The target was an NAD(P)-binding protein from Pseudonocardiaceae.

Target sequence: MSGKNALILAGTGMLDKVVQTLIVEGWQVVLPSRRYNPIAFRGTENGSGTAARRALRPKGHLPTVGRDAPGYATWVEAQWERPHELARAAEKALARPADLLVAWVHDSDRRSVIGAVESLLDPSAPVVEVAGGRGSGPTDDPAEPALPGHPTQQVLLGTVSERDSGRALAQAEIVEGVLTAVRRALDGRPSSLHQLGQRRPLP

Starting minibinder, 77 residues: MSLEEKLKNFLRKEEKSDKELEDYLMEFIKKYGAYDRLKLVTIGGTPHIGVLLNNKLVLFYEYDEKKKVYKRIPVKR

In silico complex, binder last:
């Protein structure tokens, strides 16, 4: 029953593959958001799509699987504008304090929402924050971590792919970068900024 | 002596493994209490590590695949 418990705050489907990867690796993921996003659960469809669909229910309705089964995700209806209601709903879905927070929250809601869920995290849990591409260039002052008491990996999204400078930063590159940040977080590595995509080389 | 000068003296060695660099940064934080972060970026397929102090890049390292270490390179531009 001791598991890997993650809280993922993402308003879009851009991090669906991150959720799917964690589920395949045995994570139990709580997903508060305004709308159910079915694509977040497709990663298990090749062999376990039924399990992903069952994980749409509140915590008390999820099929509980043993250590040998894949992880699962629980979607919880919530709104960024109501951070304390979001936190209470997420708390009911979490089996225990989260061992990881991944957050891609618009700047206007970032501090209030992430602040409201801090008490749901294990005190030592690392945080991965993602900040969207406009204004996230190397010359911009990076934001301070929303939870300074937690080790934080910050993923800063540029506008142009590093490997193909004529193309916008792709979802696959974002997913790969976020997963790299998650691995650093879980390894207890120092708080870091991860620049994904280019604007110009650092000086 | 300014904090930036203390940091540069603390990280004086020109070549470091990523573990050495991270260990030194953790020691620096313990000693001086400053909030510092690493900046991780890949440029032309080559990993780089920047060291930030007060949100400013003060040291910069480029990975040398042959030696398997990060080599300090100039910051100024």
């Amino acid at each position: 029953m001791s598991g890997k418990n993650a809280l993922i705050l993402a308003g879009t489907g851009m991090l669906d593959k991150v959720v799917q990867t964690l589920i395949v690796e045995g994570w139990q993921v709580v997903l508060p958001s305004r709308r159910y996003n079915p694509i977040a659960f497709r990663g298990t469809e090749n062999g376990s799509g039924t399990a992903a669909r069952r994980a749409l229910r509140p915590k008390g309705h999820l099929p509980t699987v043993g250590r040998d089964a894949p992880g699962y995700a629980t979607w919880v209806e919530a709104q960024w504008e109501r951070p304390h209601e979001l936190a209470r709903a997420a708390e009911k879905a979490l089996a225990r304090p989260a061992d990881l927070l991944v957050a891609w929250v618009h700047d206007s809601d970032r501090r209030s929402v992430i602040g409201a869920v801090e008490s749901l995290l294990d005190p030592s849990a690392p945080v991965v924050e993602v900040a969207g591409g406009r204004g996230s260039g190397p010359t911009d002052d990076p934001a301070e971590p929303a939870l300074p008491g937690h080790p934080t990996q910050q993923v800063l999204l540029g506008t142009v792919s590093e490997r193909d400078s004529g193309r916008a930063l792709a979802q696959a590159e974002i997913v790969e970068g976020v997963l790299t940040a998650v691995r650093r977080a879980l390894d207890g590595r120092p708080s870091s900024l991860h620049q994904l995509g280019q604007r110009r080389p650092l000086p | 002596m300014s904090l930036e000068e203390k940091l540069k003296n603390f990280l004086r060695k020109e070549e470091k493994s990523d573990k050495e660099l991270e260990d030194y940064l953790m020691e620096f934080i313990k000693k001086y209490g400053a909030y510092d972060r690493l900046k991780l970026v890949t440029i032309g397929g080559t990993p780089h590590i920047g060291v930030l102090l007060n949100n400013k890049l003060v040291l910069f390292y480029e990975y040398d695949e042959k030696k398997k270490v990060y080599k300090r390179i100039p910051v100024k531009r």

All structures and binding outcomes here were predicted computationally, and none was measured in an experiment.

## Mutant 1

E to R at position 22 was worth a look, because it was predicted to impair binding. On the binder's second helix, E22 had formed salt bridges with target R184 and R189 and rested against P190. The mutant could not be placed reliably, plausibly because the new arginine faced two like charges. The starting design remained the template.

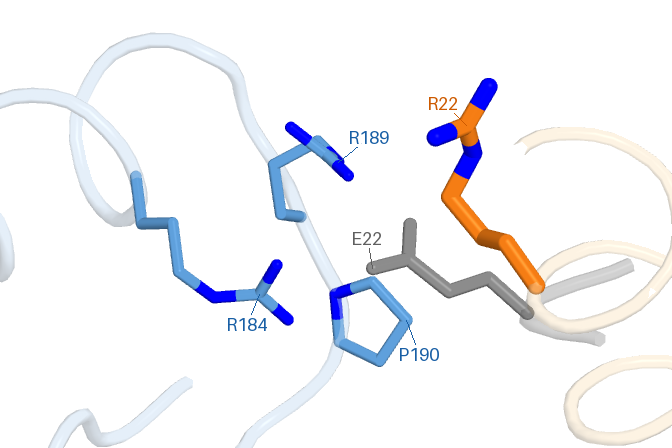
E to R at position 22, overlaid on the template's pose, with the old side chain gray, the new one orange and target R184, R189 and P190 blue. Here and below, any dashes link polar atoms that lie close in one sampled model; only those that persist from model to model count as bonds in the text.

## Mutant 2

Note on L to A at position 40 with V to Y at position 41: predicted affinity weakened sharply. In the binder's first strand, L40 had made backbone hydrogen bonds with target L193 and Q195 and packed against R184, S192 and H194, while V41 touched target Q195. No dependable pose emerged. Lost leucine packing or added tyrosine bulk could have been responsible, and both mutations were dropped.

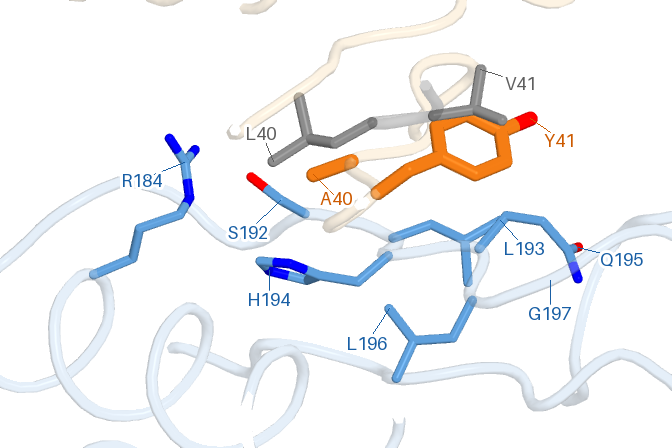
L to A at position 40 and V to Y at position 41, with target R184 and S192 through G197.

## Mutant 3

When M to E at position 26 was introduced, binding was predicted to weaken. Binder M26, on the second helix, had lain against target P190, whereas the mutant's placement was uncertain. A carboxylate was probably a poor partner for the nonpolar proline ring, since burying a charge costs hydration. The template kept M26.

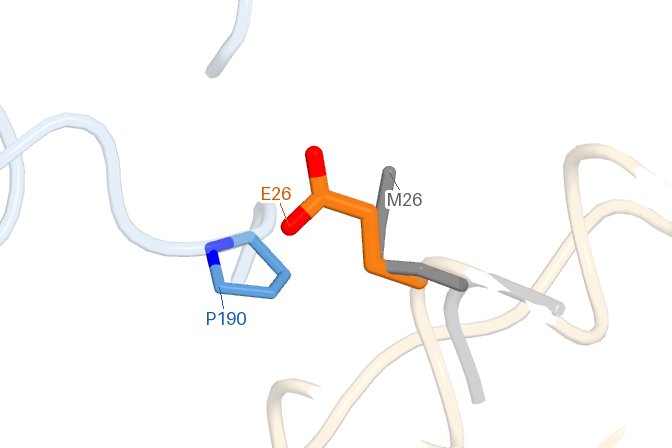
M to E at position 26, beside target P190.

## Mutant 4

This binder carried E to W at position 22 and R to H at position 37, and fell far below the template in predicted binding. Binder R37, on the first strand, had formed a salt bridge with target E144 and hydrogen bonds with Q154 and the A143 backbone. Histidine lacks arginine's reach, and tryptophan could not replace the salt bridges of binder E22. Without a trustworthy pose, the effects could not be separated. Neither mutation was kept.

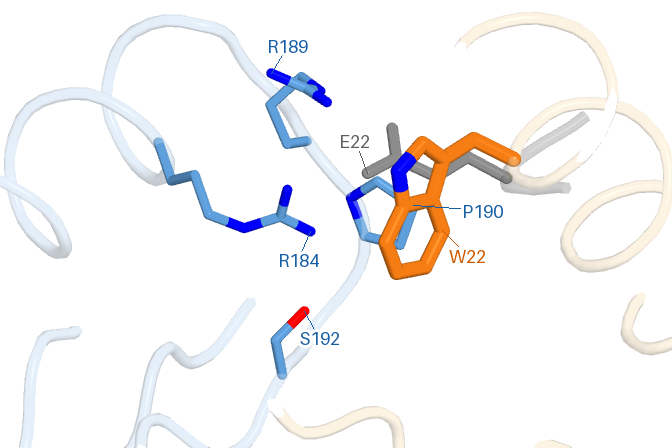
E to W at position 22, overlaid on the template's pose near target R184, R189, P190 and S192.

## Mutant 5

In silico, affinity with F to I at position 60 declined steeply relative to the template. Binder F60, on the third strand, had no consistent target contact, and the mutant had no reliable pose, so contacts did not explain the loss. The aromatic ring may have supported the binder's own fold. F60 stayed.

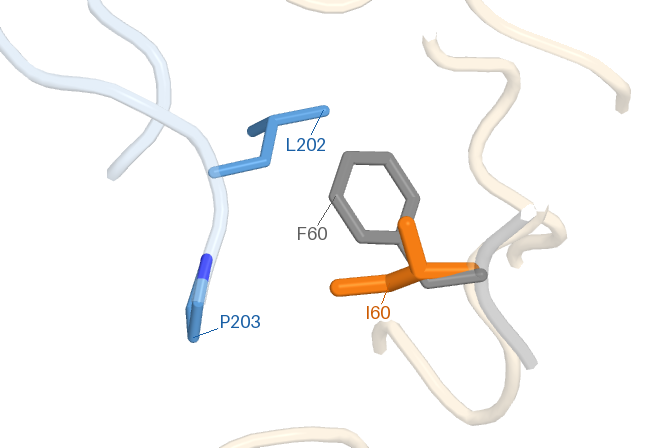
F to I at position 60, overlaid on the template's pose, with target L202 and P203.

## Mutant 6

Changes: E to S at position 22 and K to Y at position 39. Predicted hold on the target: much tighter. Binder S22 exchanged the glutamate's salt bridges for a hydrogen bond to target R189 and still touched P190. On the first strand, K39 had met only target L193, while Y39 also reached P138 and Q195. Binder D18 gained a salt bridge to target R184, and binder L25 settled against target P190.

Broader packing by the ring and the rearranged helix contacts could both have helped, so neither mutation took sole credit. This mutant became the template.

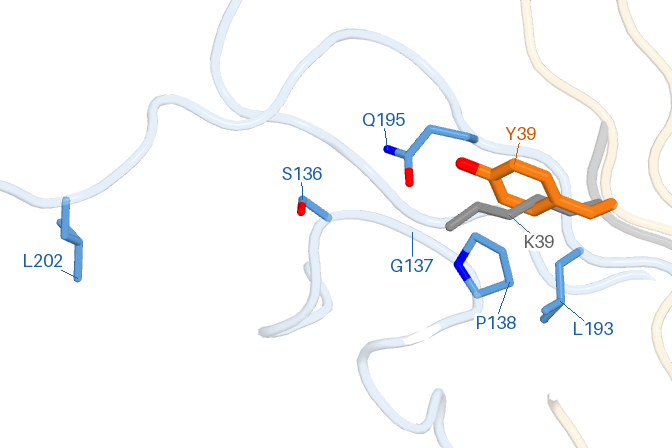
K to Y at position 39, with target P138, L193, Q195 and nearby residues.

## Mutant 7

Y to L at position 39 with N to G at position 55 merited a look, because the pair hardly moved predicted binding. Binder L39 only grazed target L193, giving up the tyrosine's wider packing, and binder L52 lost its contact with that residue. In a binder loop, G55 dropped the asparagine's faint contacts with target D141 and P142. These contacts seemed dispensable, unless the mutations offset each other. The template was unchanged.

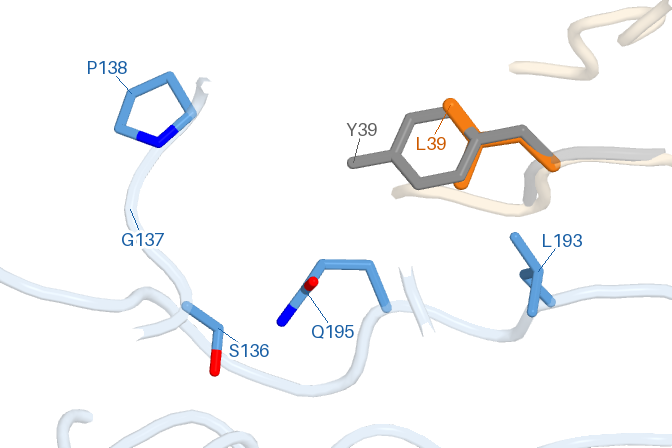
Y to L at position 39, with target S136 through P138, L193 and Q195.

## Mutant 8

Note on L to M at position 11: predicted affinity improved. Neither side chain made lasting contact with the target from this site on the first helix, but binder L38 gained packing against target P190. Flexible methionine may have adjusted the binder's internal packing and helped indirectly. M11 was carried into the template.

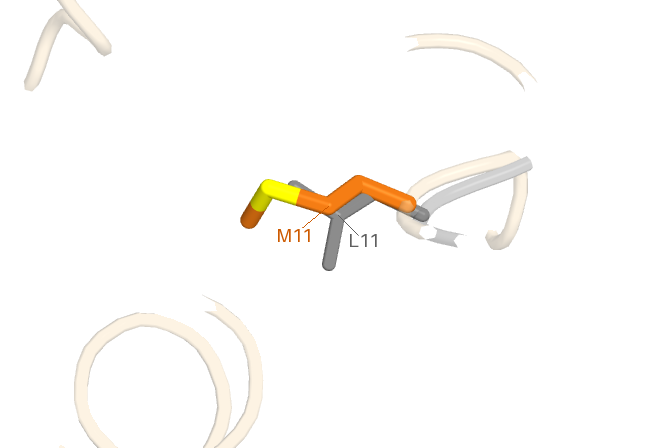
L to M at position 11, with no target residue near enough to draw.

## Mutant 9

With Y to V at position 39 introduced, binding was expected to weaken greatly. In the current template, Y39 lay against target Q195. V39 touched target L193, Q195 and L202, but the pose shifted, bringing binder L52 against target P203 and binder L57 and F60 against target L202. Meanwhile, binder R37 lost its hydrogen bonds to target A143 and Q154 and its packing against S191. The added nonpolar contacts apparently could not repay that loss. Y39 stayed.

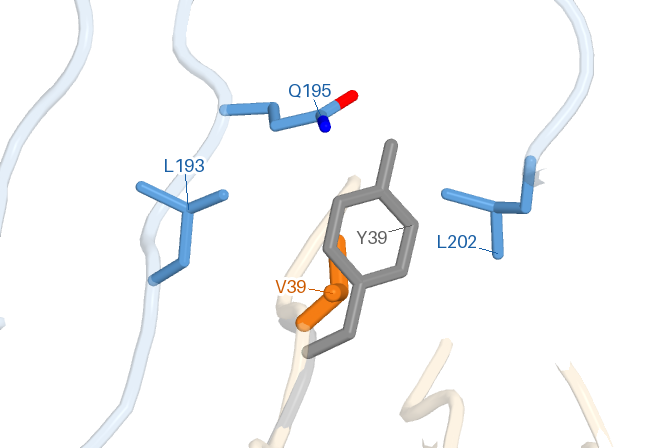
Y to V at position 39, with target L193, Q195 and L202.

## Mutant 10

The binder carrying Y to L at position 35 roughly matched the template in modelled binding. Y35, in a binder loop, had leaned on target P145, while L35 made no persistent contact. That packing appeared to contribute little, and the mutation was not carried forward.

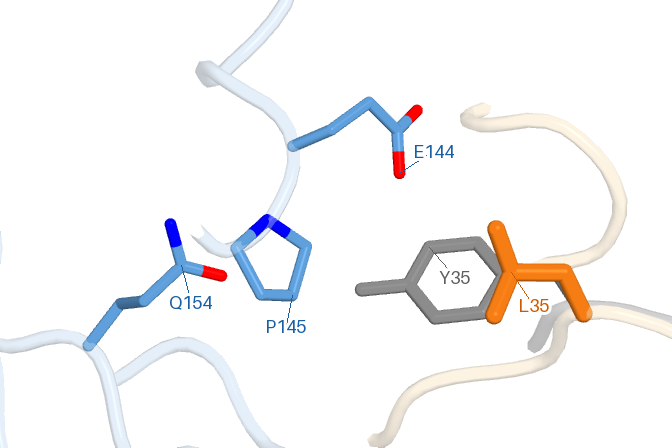
Y to L at position 35, near target E144, P145 and Q154.

## Mutant 11

In silico, M to Y at position 26 with T to I at position 42 lowered affinity far below the template's. Binder M26 had covered target P190, and binder T42, on the first strand, had brushed target E162. In the mutant the binder moved, with Y26 meeting target R35 and I42 meeting target F41, and S22 lost its hydrogen bond to target R189. Tyrosine may have been too bulky beside the proline, though isoleucine could also have contributed. Both were set aside.

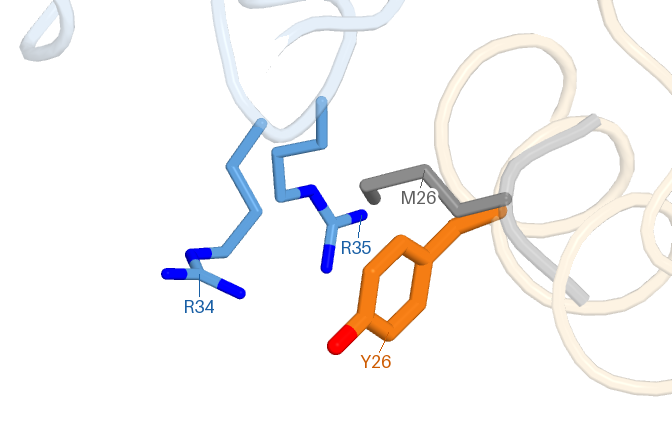
M to Y at position 26, with the template overlaid on the mutant's pose near target R34 and R35.

## Mutant 12

Changes: R to S at position 37 and L to N at position 38. Predicted hold on the target: much looser. Binder R37 had hydrogen-bonded to target A143 and Q154. Its strand neighbour L38 had packed against target P190 and S192 and paired backbones with S191 and L193. The mutant found no convincing pose. Serine was probably too short for the arginine's partners, and asparagine is polar and less suited to a strand, so either could have hurt. The template stood.

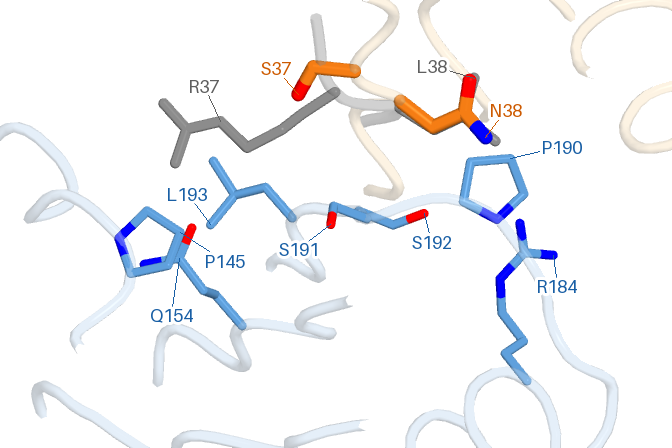
R to S at position 37 and L to N at position 38, with target P145, Q154, R184 and P190 through L193.

## Mutant 13

D to V at position 36 was worth a look, because it was predicted to improve binding. Both residues only skimmed target S191 from the first strand. However, binder Y35 and N55 gained hydrogen bonds to target E144, with Y35 also packing against it, while binder L25 left target P190. Valine may have steadied the strand, or removing a negative charge may have eased the approach to target E144. This mutant became the template.

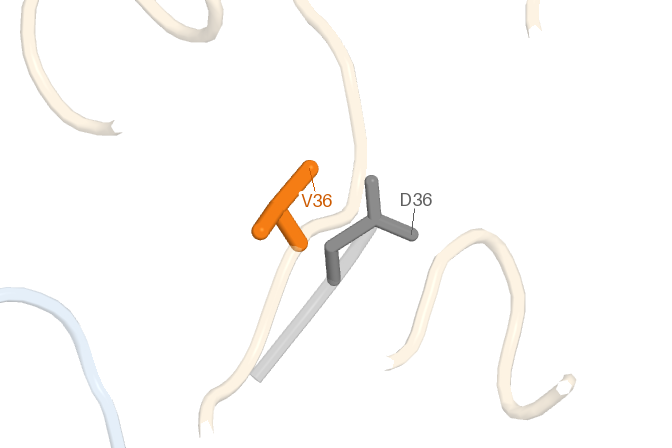
D to V at position 36, with no target residue within drawing distance.

## Mutant 14

Note on M to L at position 26: predicted affinity stayed about the same. Binder L26 sat against target P190 as methionine had, suggesting that either medium-sized nonpolar side chain could cover the ring. The template retained M26.

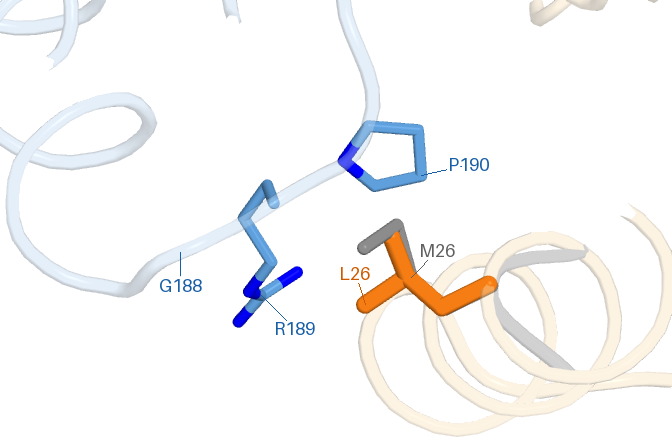
M to L at position 26, with target G188, R189 and P190.

## Mutant 15

When R to Y at position 37 was introduced, computed binding weakened greatly. Y37 kept only the packing against target S191, losing the salt bridge to E144, the hydrogen bonds to A143 and Q154, and the contact with L193. Binder Y35 also let go of target E144, and binder L40 of target S192. This single mutation suggested that the site needed arginine's combination of reach, charge and hydrogen-bond donors. R37 stayed.

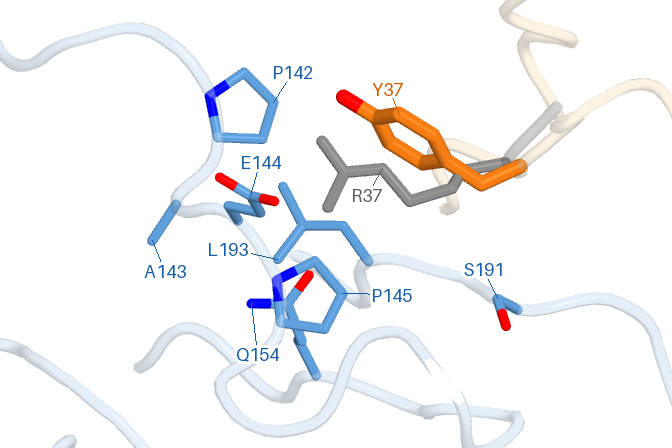
R to Y at position 37, with target P142 through P145, Q154, S191 and L193.

## Mutant 16

The binder carrying Y to K at position 35 was about level with the template in predicted binding. Binder Y35 had hydrogen-bonded to and packed against target E144, and K35 formed a salt bridge with it instead. The exchange appeared even, and the template kept Y35.

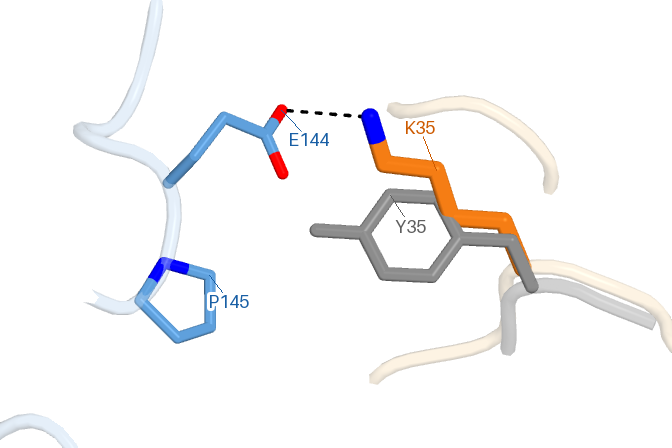
Y to K at position 35, beside target E144 and P145.

## Final design and target preferences

The best design overall was mutant 13, whose predicted binding ranked far above the start, with a confidently modelled interface. It carried L to M at position 11, E to S at position 22, D to V at position 36 and K to Y at position 39.

Final sequence: MSLEEKLKNFMRKEEKSDKELSDYLMEFIKKYGAYVRLYLVTIGGTPHIGVLLNNKLVLFYEYDEKKKVYKRIPVKR

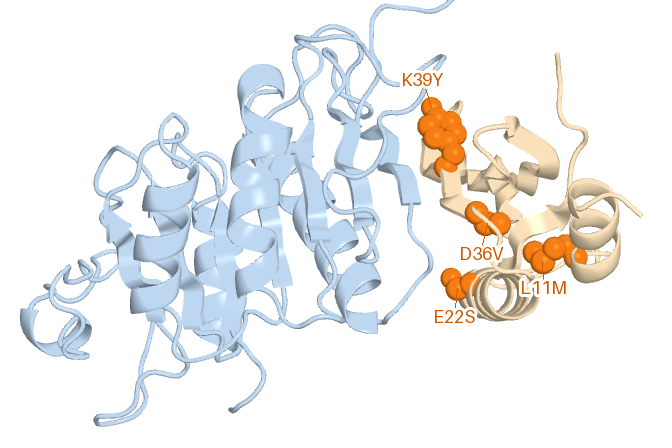
The final complex, with the target pale blue, the binder pale orange and side chains that differ from the start as orange spheres.

The predictions favored a binder strand paired with the backbone of target S191, L193 and Q195, with leucines at binder positions 38 and 40 supplying packing, although each was only replaced alongside another residue. The clearest side-chain preference was arginine at binder position 37, reaching target A143, E144 and Q154. Valine was preferred to aspartate at position 36. At position 39, tyrosine ranked far above valine, while leucine was tolerated alongside G55.

On the binder's second helix, the favored arrangement set D18 against target R184 and R189, a small polar S22 beside target R189, and methionine or leucine at position 26 over target P190. Outside the direct contacts, binder M11 and F60 were preferred, and loop position 35 accepted varied side chains.

The predictions argued against arginine at binder position 22, glutamate at 26, tyrosine at 37, valine at 39 and isoleucine at 60. With less certainty, because the mutations came in pairs, they also disfavored bulky aromatics at 22, 26 or 41 and short or polar replacements for the leucines at 38 and 40.